# Tuning a nanobody against Imm1, swap by swap

The target is the immunity protein Imm1 from Streptomyces, or possibly one domain of it, and the binder is a nanobody. All structures and binding effects described here are predictions, and none has been measured.

Target sequence: MFEIRVICDPADADRVTAALTTAFAIGDARRYPTRDGKRTRLYLAADHHPAPKDWPTPEQAYASAPSINSEIGWTACTLATAECFTELDREFYLRKAALLDRIALLDEPAGTDGDATDTAFAAAVYLLDIDQPGVICDPRAYVRQQYARLHDQ

Starting nanobody: QVQLQESGGGLVQAGGSLRLTCALSERTYRIYSVGWFRQPPGKEREFVASLRWYTGRTHYTDSVKGRFTISRDNAENTLYLQMNSLKTEDTAVYYCAARRTSRGNDPEYYDYWGQGTQVTVSS

The predicted pose of the binder on its target:
């Protein structure tokens, strides 16, 4: 991951950002005027576009996952034994997001949005908020990628 | 905070076409879906079309199916509504909107709204 810094005419800022998004996966973007106020500074969080092999299918990501019922049990037990006002670790949020993604995937063949899809999306966004990877991507695909990497170790 | 800005409205004869554009001010992974709504003269704002941001899956109200197409351009961070075979009953202020949840197409579920662009279809 890297940061792109651009100084340009304010009128060009959107076109420059659009062109850079074609070349790179662009995340957070911030704009500030220059000290003389005549131009704008762009700060763009960036990475290379992910290759197709870097985004596993659900089947690939979850091939070695414990059963959905076992993961429901683990998630519930972890919450029930957590101390009040303590933050759970990243592994908890990753496994919860993966579990919710797997549940949503069972429901989605009907072709309708539902509560499971919304819950899976929200949990995936929360993992992105924790990790702040500097790129904009499909949150549920990010969960699958991170889950697959956890099991490669 | 994502800001939405519509453009491309105007006056067109029945049977004609228009393309509306909605620019999103910021990139974010928090957008679940985007959509278009319209408010005809003297009526409540009503759903027109929506698009799931990451899957491209679309939904249309029955009165516009086959005539309107919603799409997006990730490089330009924009949403489009291509309106073909326009009818006088399509006359309205058109709004783009974005939401973070999968709950219905009711306007109360949308988090971000544009200011609107007038479309007038003459007979």
């Amino acid at each position: 991951m890297f940061e792109i810094r651009v100084i340009c005419d304010p009128a060009d800022a959107d076109r420059v950002t659009a062109a850079l998004t074609t070349a790179f996966a662009i995340g957070d973007a911030r704009r500030y005027p220059t000290r003389d106020g005549k131009r704008t500074r762009l700060y763009l969080a960036a990475d290379h576009h992910p290759a197709p092999k870097d985004w596993p299918t659900p089947e690939q990501a979850y091939a070695s996952a414990p059963s959905i019922n076992s993961e429901i049990g683990w998630t519930a037990c972890t919450l029930a034994t957590a101390e009040c006002f303590t933050e759970l670790d990243r592994e908890f949020y990753l496994r919860k997001a993966a579990l919710l993604d797997r549940i949503a995937l069972l429901d989605e063949p009907a072709g309708t949005d539902g509560d499971a899809t919304d819950t899976a999306f929200a949990a995936a966004v929360y993992l992105l908020d924790i990790d702040q990877p500097g790129v904009i991507c499909d949150p549920r695909a990010y969960v699958r990628q991170q889950y697959a990497r956890l099991h490669d170790q | 905070q994502v800001q939405l800005q519509e453009s491309g409205g105007g006056l067109v004869q029945a049977g004609g076409s228009l393309r509306l554009t909605c620019a999103l001010s910021e990139r974010t992974y928090r957008i679940y879906s985007v959509g278009w709504f319209r408010q005809p003269p003297g009526k409540e704002r009503e759903f027109v079309a929506s698009l799931r941001w990451y899957t491209g899956r679309t939904h249309y109200t029955d009165s516009v199916k086959g005539r309107f197409t919603i799409s997006r351009d990730n490089a330009e961070n924009t949403l489009y509504l291509q309106m073909n075979s326009l009818k006088t009953e399509d006359t309205a202020v058109y709004y783009c909107a974005a939401r973070r949840t999968s709950r219905g197409n009711d306007p109360e579920y949308y988090d971000y709204w544009g200011q609107g662009t007038q479309v007038t279809v003459s007979s």

The site on Imm1 combines a helical surface, running from D115 through F121 to D129, with flanking stretches at T112 to G114 and I136 to P139. It mixes acidic and hydrophobic side chains, and all three of the nanobody's binding loops (CDR1, CDR2 and CDR3) reach it. Numbering is sequential along each chain and follows no antibody scheme.

Each design makes one or more swaps in the baseline, the best nanobody so far, and is compared with it.

## Design 1: T101S

The predicted interaction with the target is essentially unaffected by T101S. In CDR3, T101 only grazes target D118, whereas the smaller serine hydrogen-bonds to it. Meanwhile, the binder's neighboring S102 loses its close fit against D118, so gain and loss may cancel. The starting nanobody remains the baseline.

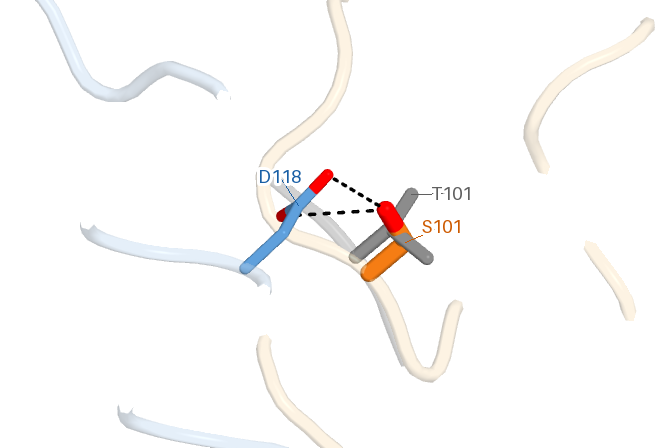
T101S and target D118, with the old binder laid onto the new pose; in the close-ups, old side chains are gray, new ones orange and target residues blue. Here and below, any dashes link polar atoms that lie close in one sampled model; a bond that most other predictions lack is treated as absent in the text.

## Design 2: I31S

With I31S, predicted affinity worsens sharply. I31, in CDR1, merely brushes target F121, yet the serine version cannot be placed reliably on the target. So faint a contact does not explain the loss; the isoleucine may instead support the shape of its own loop. I31 stays.

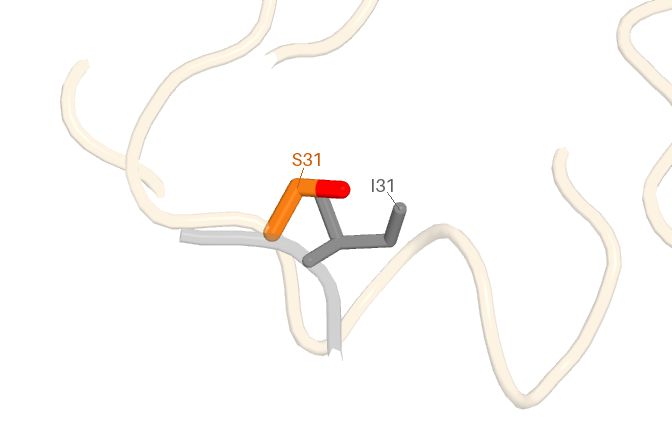
I31S, with no target residue near enough to be drawn.

## Design 3: Y32T

Once Y32T is in place, the binder is expected to hold the target more loosely. The ring of Y32 in CDR1 lies against target T117 and F121, while threonine reaches only F121. The pose shifts, and binder S102 loses both its hydrogen bond to the target's G114 backbone and its fit against D118. A short side chain seems unable to fill this space, and the swap is dropped.

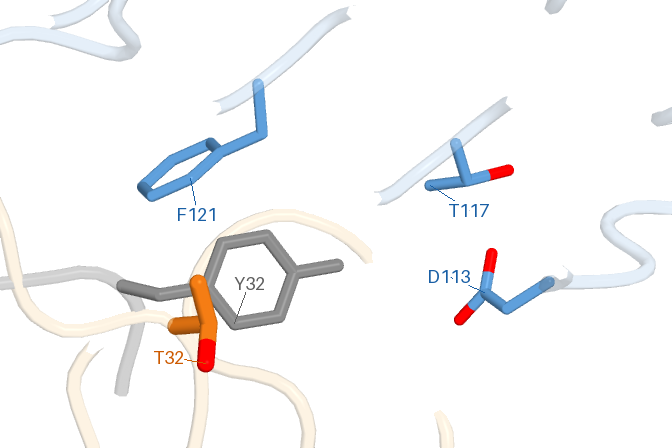
Y32T beside target D113, T117 and F121.

## Design 4: Y32H

Comparing Y32H with the baseline, the predicted advantage goes to the baseline. Histidine offers a ring, but a smaller and more polar one. Like threonine, it keeps target F121 and loses T117, which suggests that this position needs to span both. Tyrosine is retained.

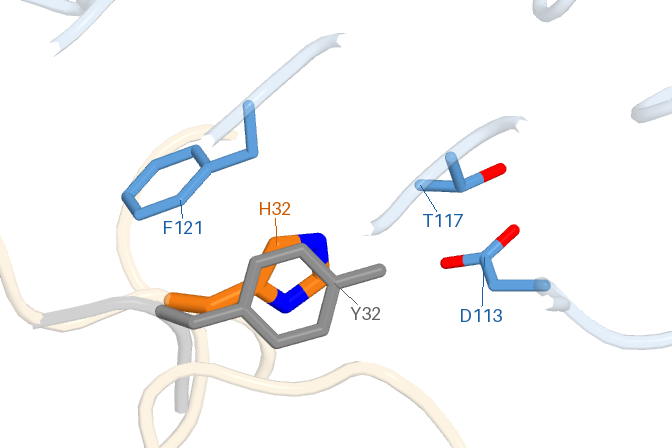
Y32H beside target D113, T117 and F121.

## Design 5: Y54D and R57Y

Y54D and R57Y together send predicted binding steeply downward. In CDR2, Y54 covers target F121, C137, D138 and P139 and hydrogen-bonds to the C137 backbone. R57 bonds to the target's G111 backbone and forms a salt bridge with D113.

The variant has no dependable pose. Aspartate at 54 would trade a broad ring for a negative charge near target D138, and tyrosine at 57 cannot form a salt bridge. Either swap could be responsible, and neither is kept.

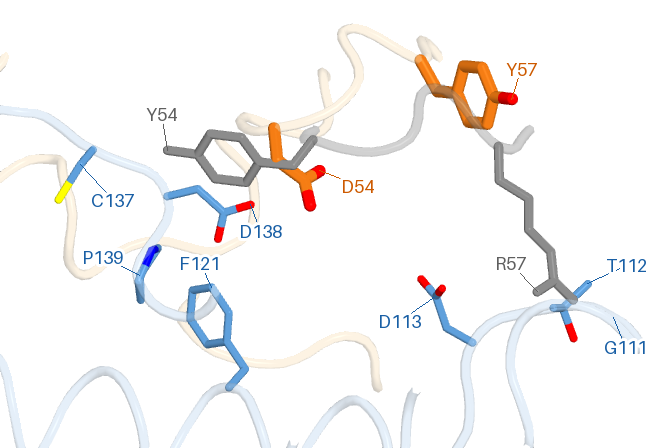
Y54D and R57Y with target G111 to D113, F121 and C137 to P139.

## Design 6: Y32F, R52K, Y54W and T101S

The variant carrying Y32F, R52K, Y54W and T101S is predicted to be a stronger binder than the baseline. F32 still spans target T117 and F121, so the tyrosine hydroxyl looks dispensable. In CDR2, K52 keeps the salt bridge to target D113 without arginine's close approach to the like-charged target R140.

W54 gives up target F121 and the hydrogen bond to C137, but its larger ring system covers I136 as well as C137 to P139. S101 again bonds to target D118, while S102 again loses its fit there. This design alone cannot apportion the credit, and all four swaps enter the new baseline.

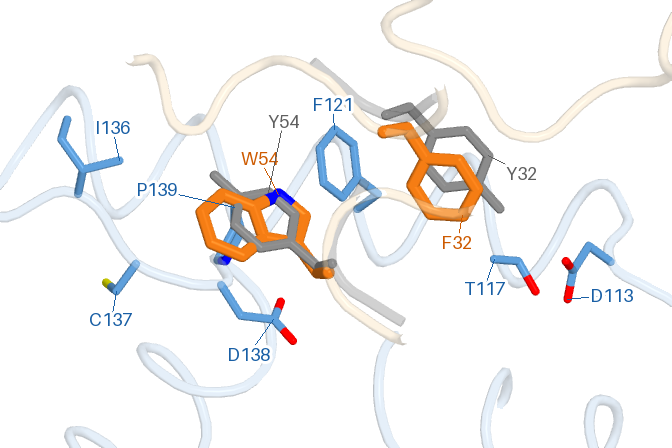
Y54W and Y32F with target D113, T117, F121 and I136 to P139.

## Design 7: Y29W, R30K, S102P and R103N

When Y29W, R30K, S102P and R103N are combined, the modelled interaction suffers badly. In CDR1, Y29 rests on target V125, L128 and P139 and hydrogen-bonds to D129, with which R30 forms a salt bridge. In CDR3, S102 hydrogen-bonds to target D118, and R103 pairs with D115 and D118.

No credible pose emerges. Proline lacks a backbone NH, asparagine lacks a charge and tryptophan may crowd the helix, but these possible causes cannot be separated. The baseline stands.

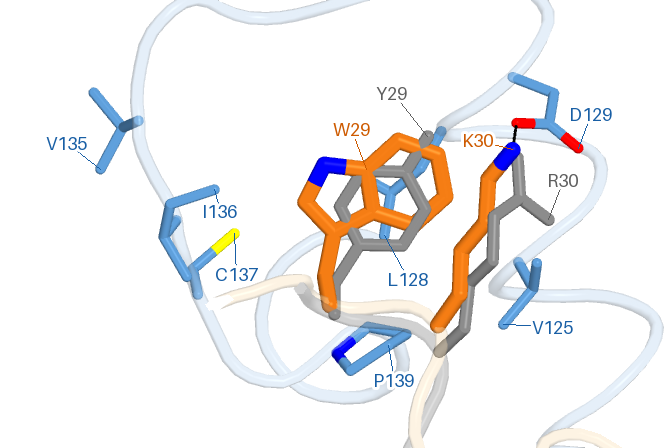
Y29W and R30K with target V125, L128, D129 and V135 to P139.

## Design 8: W54Y

Under W54Y, predicted affinity worsens. Tyrosine recovers the hydrogen bond to the target's C137 backbone, and binder S102 settles against D118 again. However, position 54 no longer reaches target I136, and binder Y29 loses touch with P139. This reversal isolates one swap from design 6 and suggests that broad coverage here is worth more than the hydrogen bond. W54 stays.

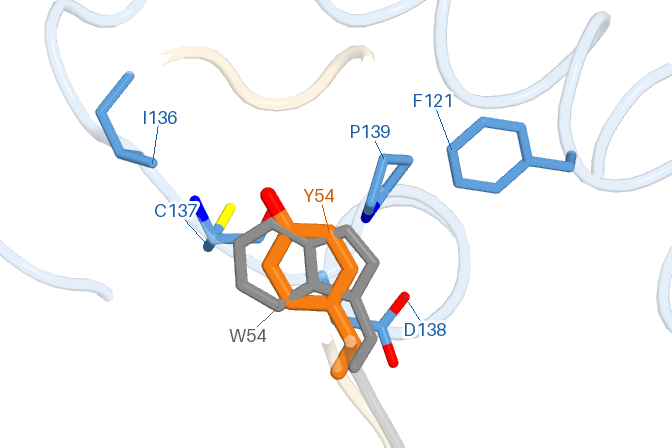
W54Y with target F121 and I136 to P139.

## Design 9: Y29I and S102K

With Y29I and S102K installed, the binder is predicted to grip far more loosely. Isoleucine is hydrophobic but cannot reproduce the bond from Y29 to target D129. Lysine might seem suited to target D118, yet it is much longer than the serine nestled by T117 and D118. The pose is too uncertain to show which swap matters, and both are discarded.

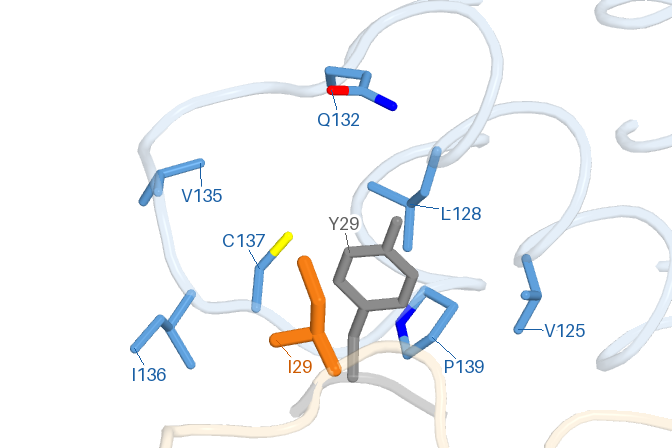
Y29I with target V125, L128, Q132 and V135 to P139.

## Design 10: R99G

Between R99G and the baseline, the predicted advantage goes to the variant. Neither arginine nor glycine at this CDR3 position makes a lasting contact with the target, although binder R103 now leans on target G114. The effect is probably indirect: removing a bulky side chain may let the loop settle differently. R99G joins the baseline.

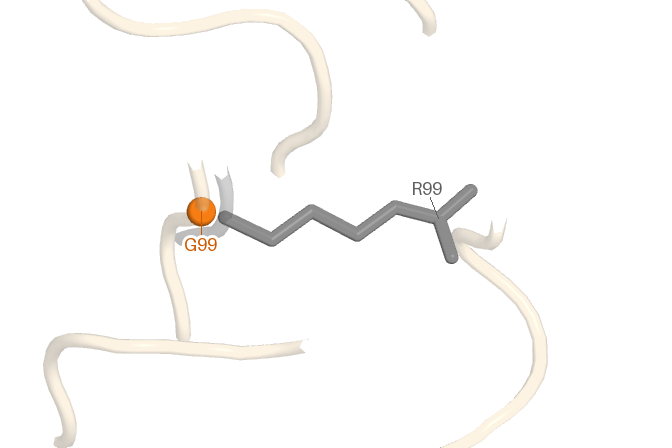
R99G, with the old binder laid onto the new pose and no target residue near enough to be drawn.

## Design 11: K52R and S101P

For K52R with S101P, predicted binding moves downward. Position 52 keeps its salt bridge to target D113. P101 fits against target T117, D118 and F121 but cannot make serine's hydrogen bond to D118, and binder S102 also loses bonds to G114 and D118. Proline may distort this polar stretch of CDR3, though K52R could contribute too. Neither swap is carried forward.

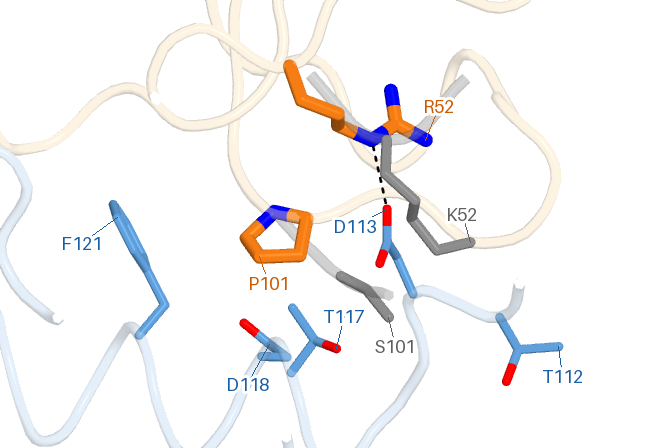
S101P and K52R with target T112, D113, T117, D118 and F121.

## Design 12: W54L

The W54L variant is expected to be a much weaker binder than the baseline. Tryptophan lies across target I136 to P139, and with leucine there is no trustworthy pose. Since tyrosine also falls short, a large, flat surface seems to matter more than hydrophobicity alone. W54 is kept.

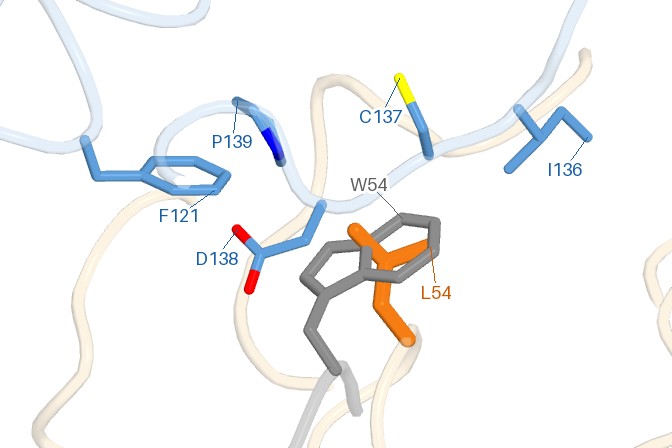
W54L with target F121 and I136 to P139.

## Design 13: T28L, R100K, S102F and R103K

With T28L, R100K, S102F and R103K, the predicted interaction suffers heavily. T28 in CDR1 and R100 in CDR3 only skim target I136 and F121, respectively. S102, by contrast, sits against target D113 and T117 and hydrogen-bonds to G114 and D118, while R103 pairs with D115.

The variant finds no convincing pose. A bulky phenylalanine in serine's snug, polar spot is a plausible cause, but no swap is isolated. The baseline is unchanged.

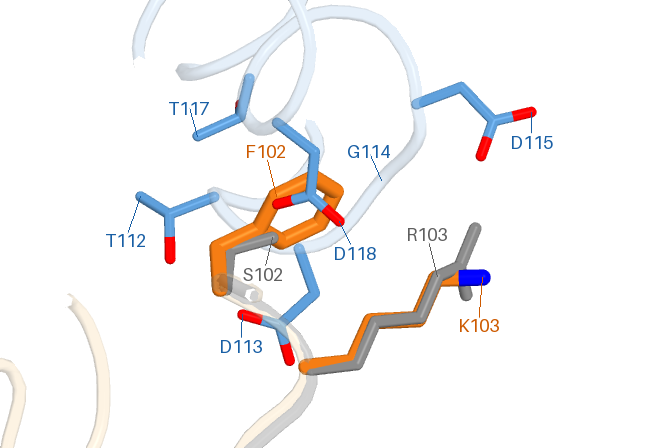
S102F and R103K with target T112 to D115, T117 and D118, the variant laid onto the earlier design's pose.

## Design 14: K52Y and R57E

After K52Y and R57E, predicted affinity improves. In the baseline, K52 forms a salt bridge with target D113, and R57 no longer has a stable partner. In the variant, Y52 and E57 each touch and hydrogen-bond to target T112. Engaging this threonine, which is both polar and partly hydrophobic, appears to outweigh the lost salt bridge. The pair enters the baseline, with the credit undivided.

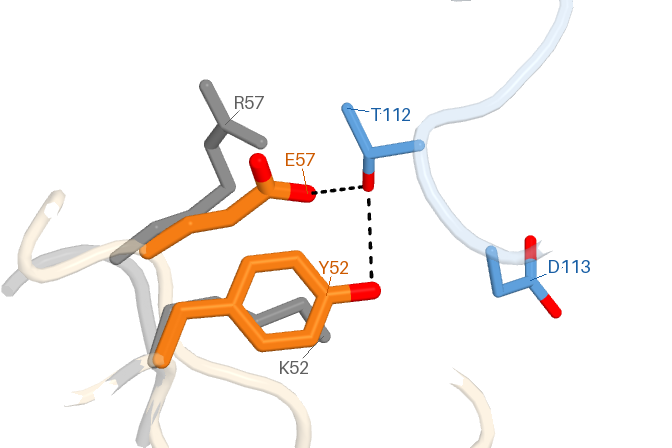
K52Y and R57E with target T112 and D113.

## Design 15: S102G

Once S102G is introduced, the binder is predicted to attach more loosely. Glycine keeps the backbone hydrogen bond to target D118 but loses serine's other bonds to G114 and D118 and its fit against D113 and T117. Binder R103 gains contact with target D113, while binder E57 lets go of T112. The small hydroxyl side chain seems to help position the wider interface, and S102 stays.

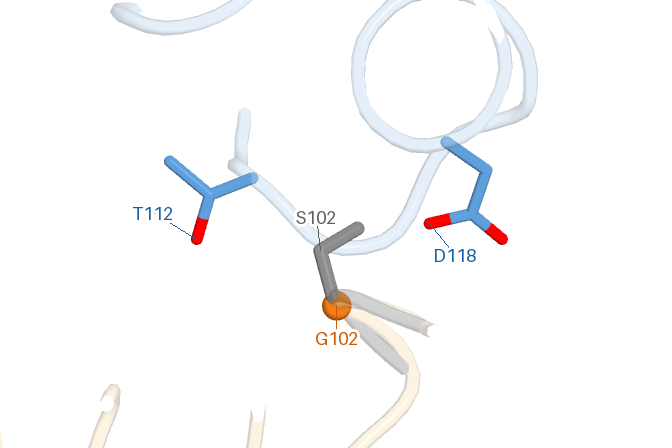
S102G with target T112 and D118, the old binder laid onto the new pose.

## Design 16: Y29P

Setting Y29P against the baseline, the prediction strongly favors the baseline. Tyrosine joins the hydrophobic patch of target V125, L128 and P139 to a hydrogen bond with D129. Proline has neither the reach nor the hydroxyl and may also bend CDR1. Its pose cannot be resolved with confidence, and Y29 is retained.

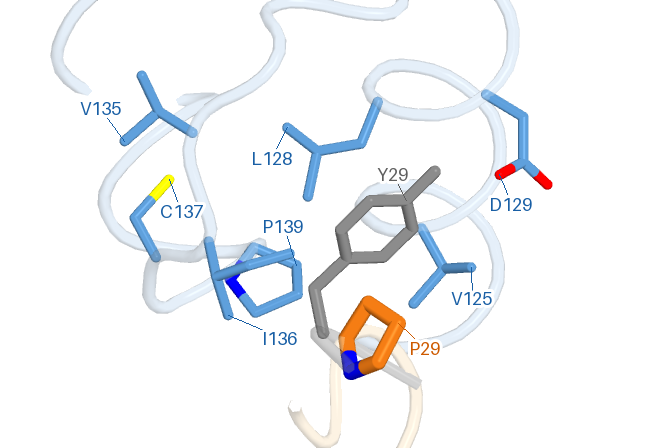
Y29P with target V125, L128, D129 and V135 to P139, the variant laid onto the earlier design's pose.

## Design 17: R27K

R27K moves predicted binding in no clear direction. Arginine and lysine at this CDR1 position both rest against target I136, presumably through their hydrocarbon stems, so the type of charged tip seems unimportant. The baseline keeps R27.

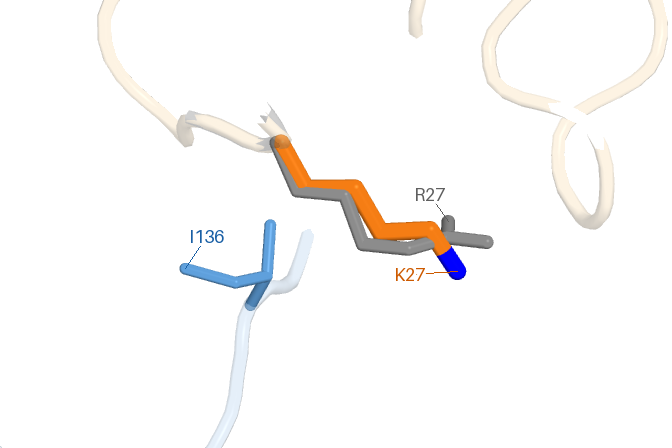
R27K beside target I136.

## What Imm1 wants from a binder

The best nanobody is design 14, which differs from the start by Y32F, R52Y, Y54W, R57E, R99G and T101S. It is predicted to bind far better than the starting nanobody, and its interface is modelled with confidence.

Final nanobody: QVQLQESGGGLVQAGGSLRLTCALSERTYRIFSVGWFRQPPGKEREFVASLYWWTGETHYTDSVKGRFTISRDNAENTLYLQMNSLKTEDTAVYYCAAGRSSRGNDPEYYDYWGQGTQVTVSS

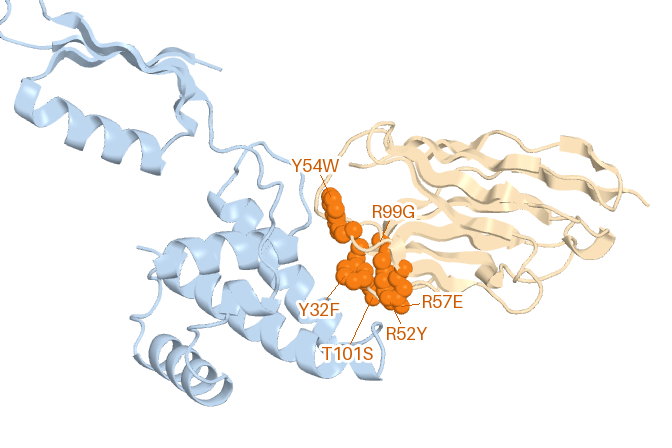
The whole final complex, with the target pale blue, the binder pale orange and side chains that differ from the start shown as orange spheres.

The predictions favor aromatic side chains on the target's hydrophobic surfaces: tyrosine at binder position 29 for V125, L128, P139 and nearby D129, a six-membered ring at 32 to span T117 and F121, and tryptophan at 54 to cover I136 to P139.

Around target D118, they favor small hydrogen-bonding residues, especially serine at binder position 102, with serine or threonine at 101. Binder R30 pairs with target D129, and R103 with D115 and D118, though neither is tested alone. Positive charge is not preferred everywhere on this acidic site: Y52 and E57 together do better by engaging target T112, and glycine outperforms arginine at 99. Position 27 accepts arginine or lysine.

The predictions argue against smaller side chains at binder positions 29, 32 and 54, against serine in place of I31 despite its faint contact, and against glycine at 102. Proline at 101 or 102 and bulky residues at 102 are also suspect, although they appear only alongside other swaps.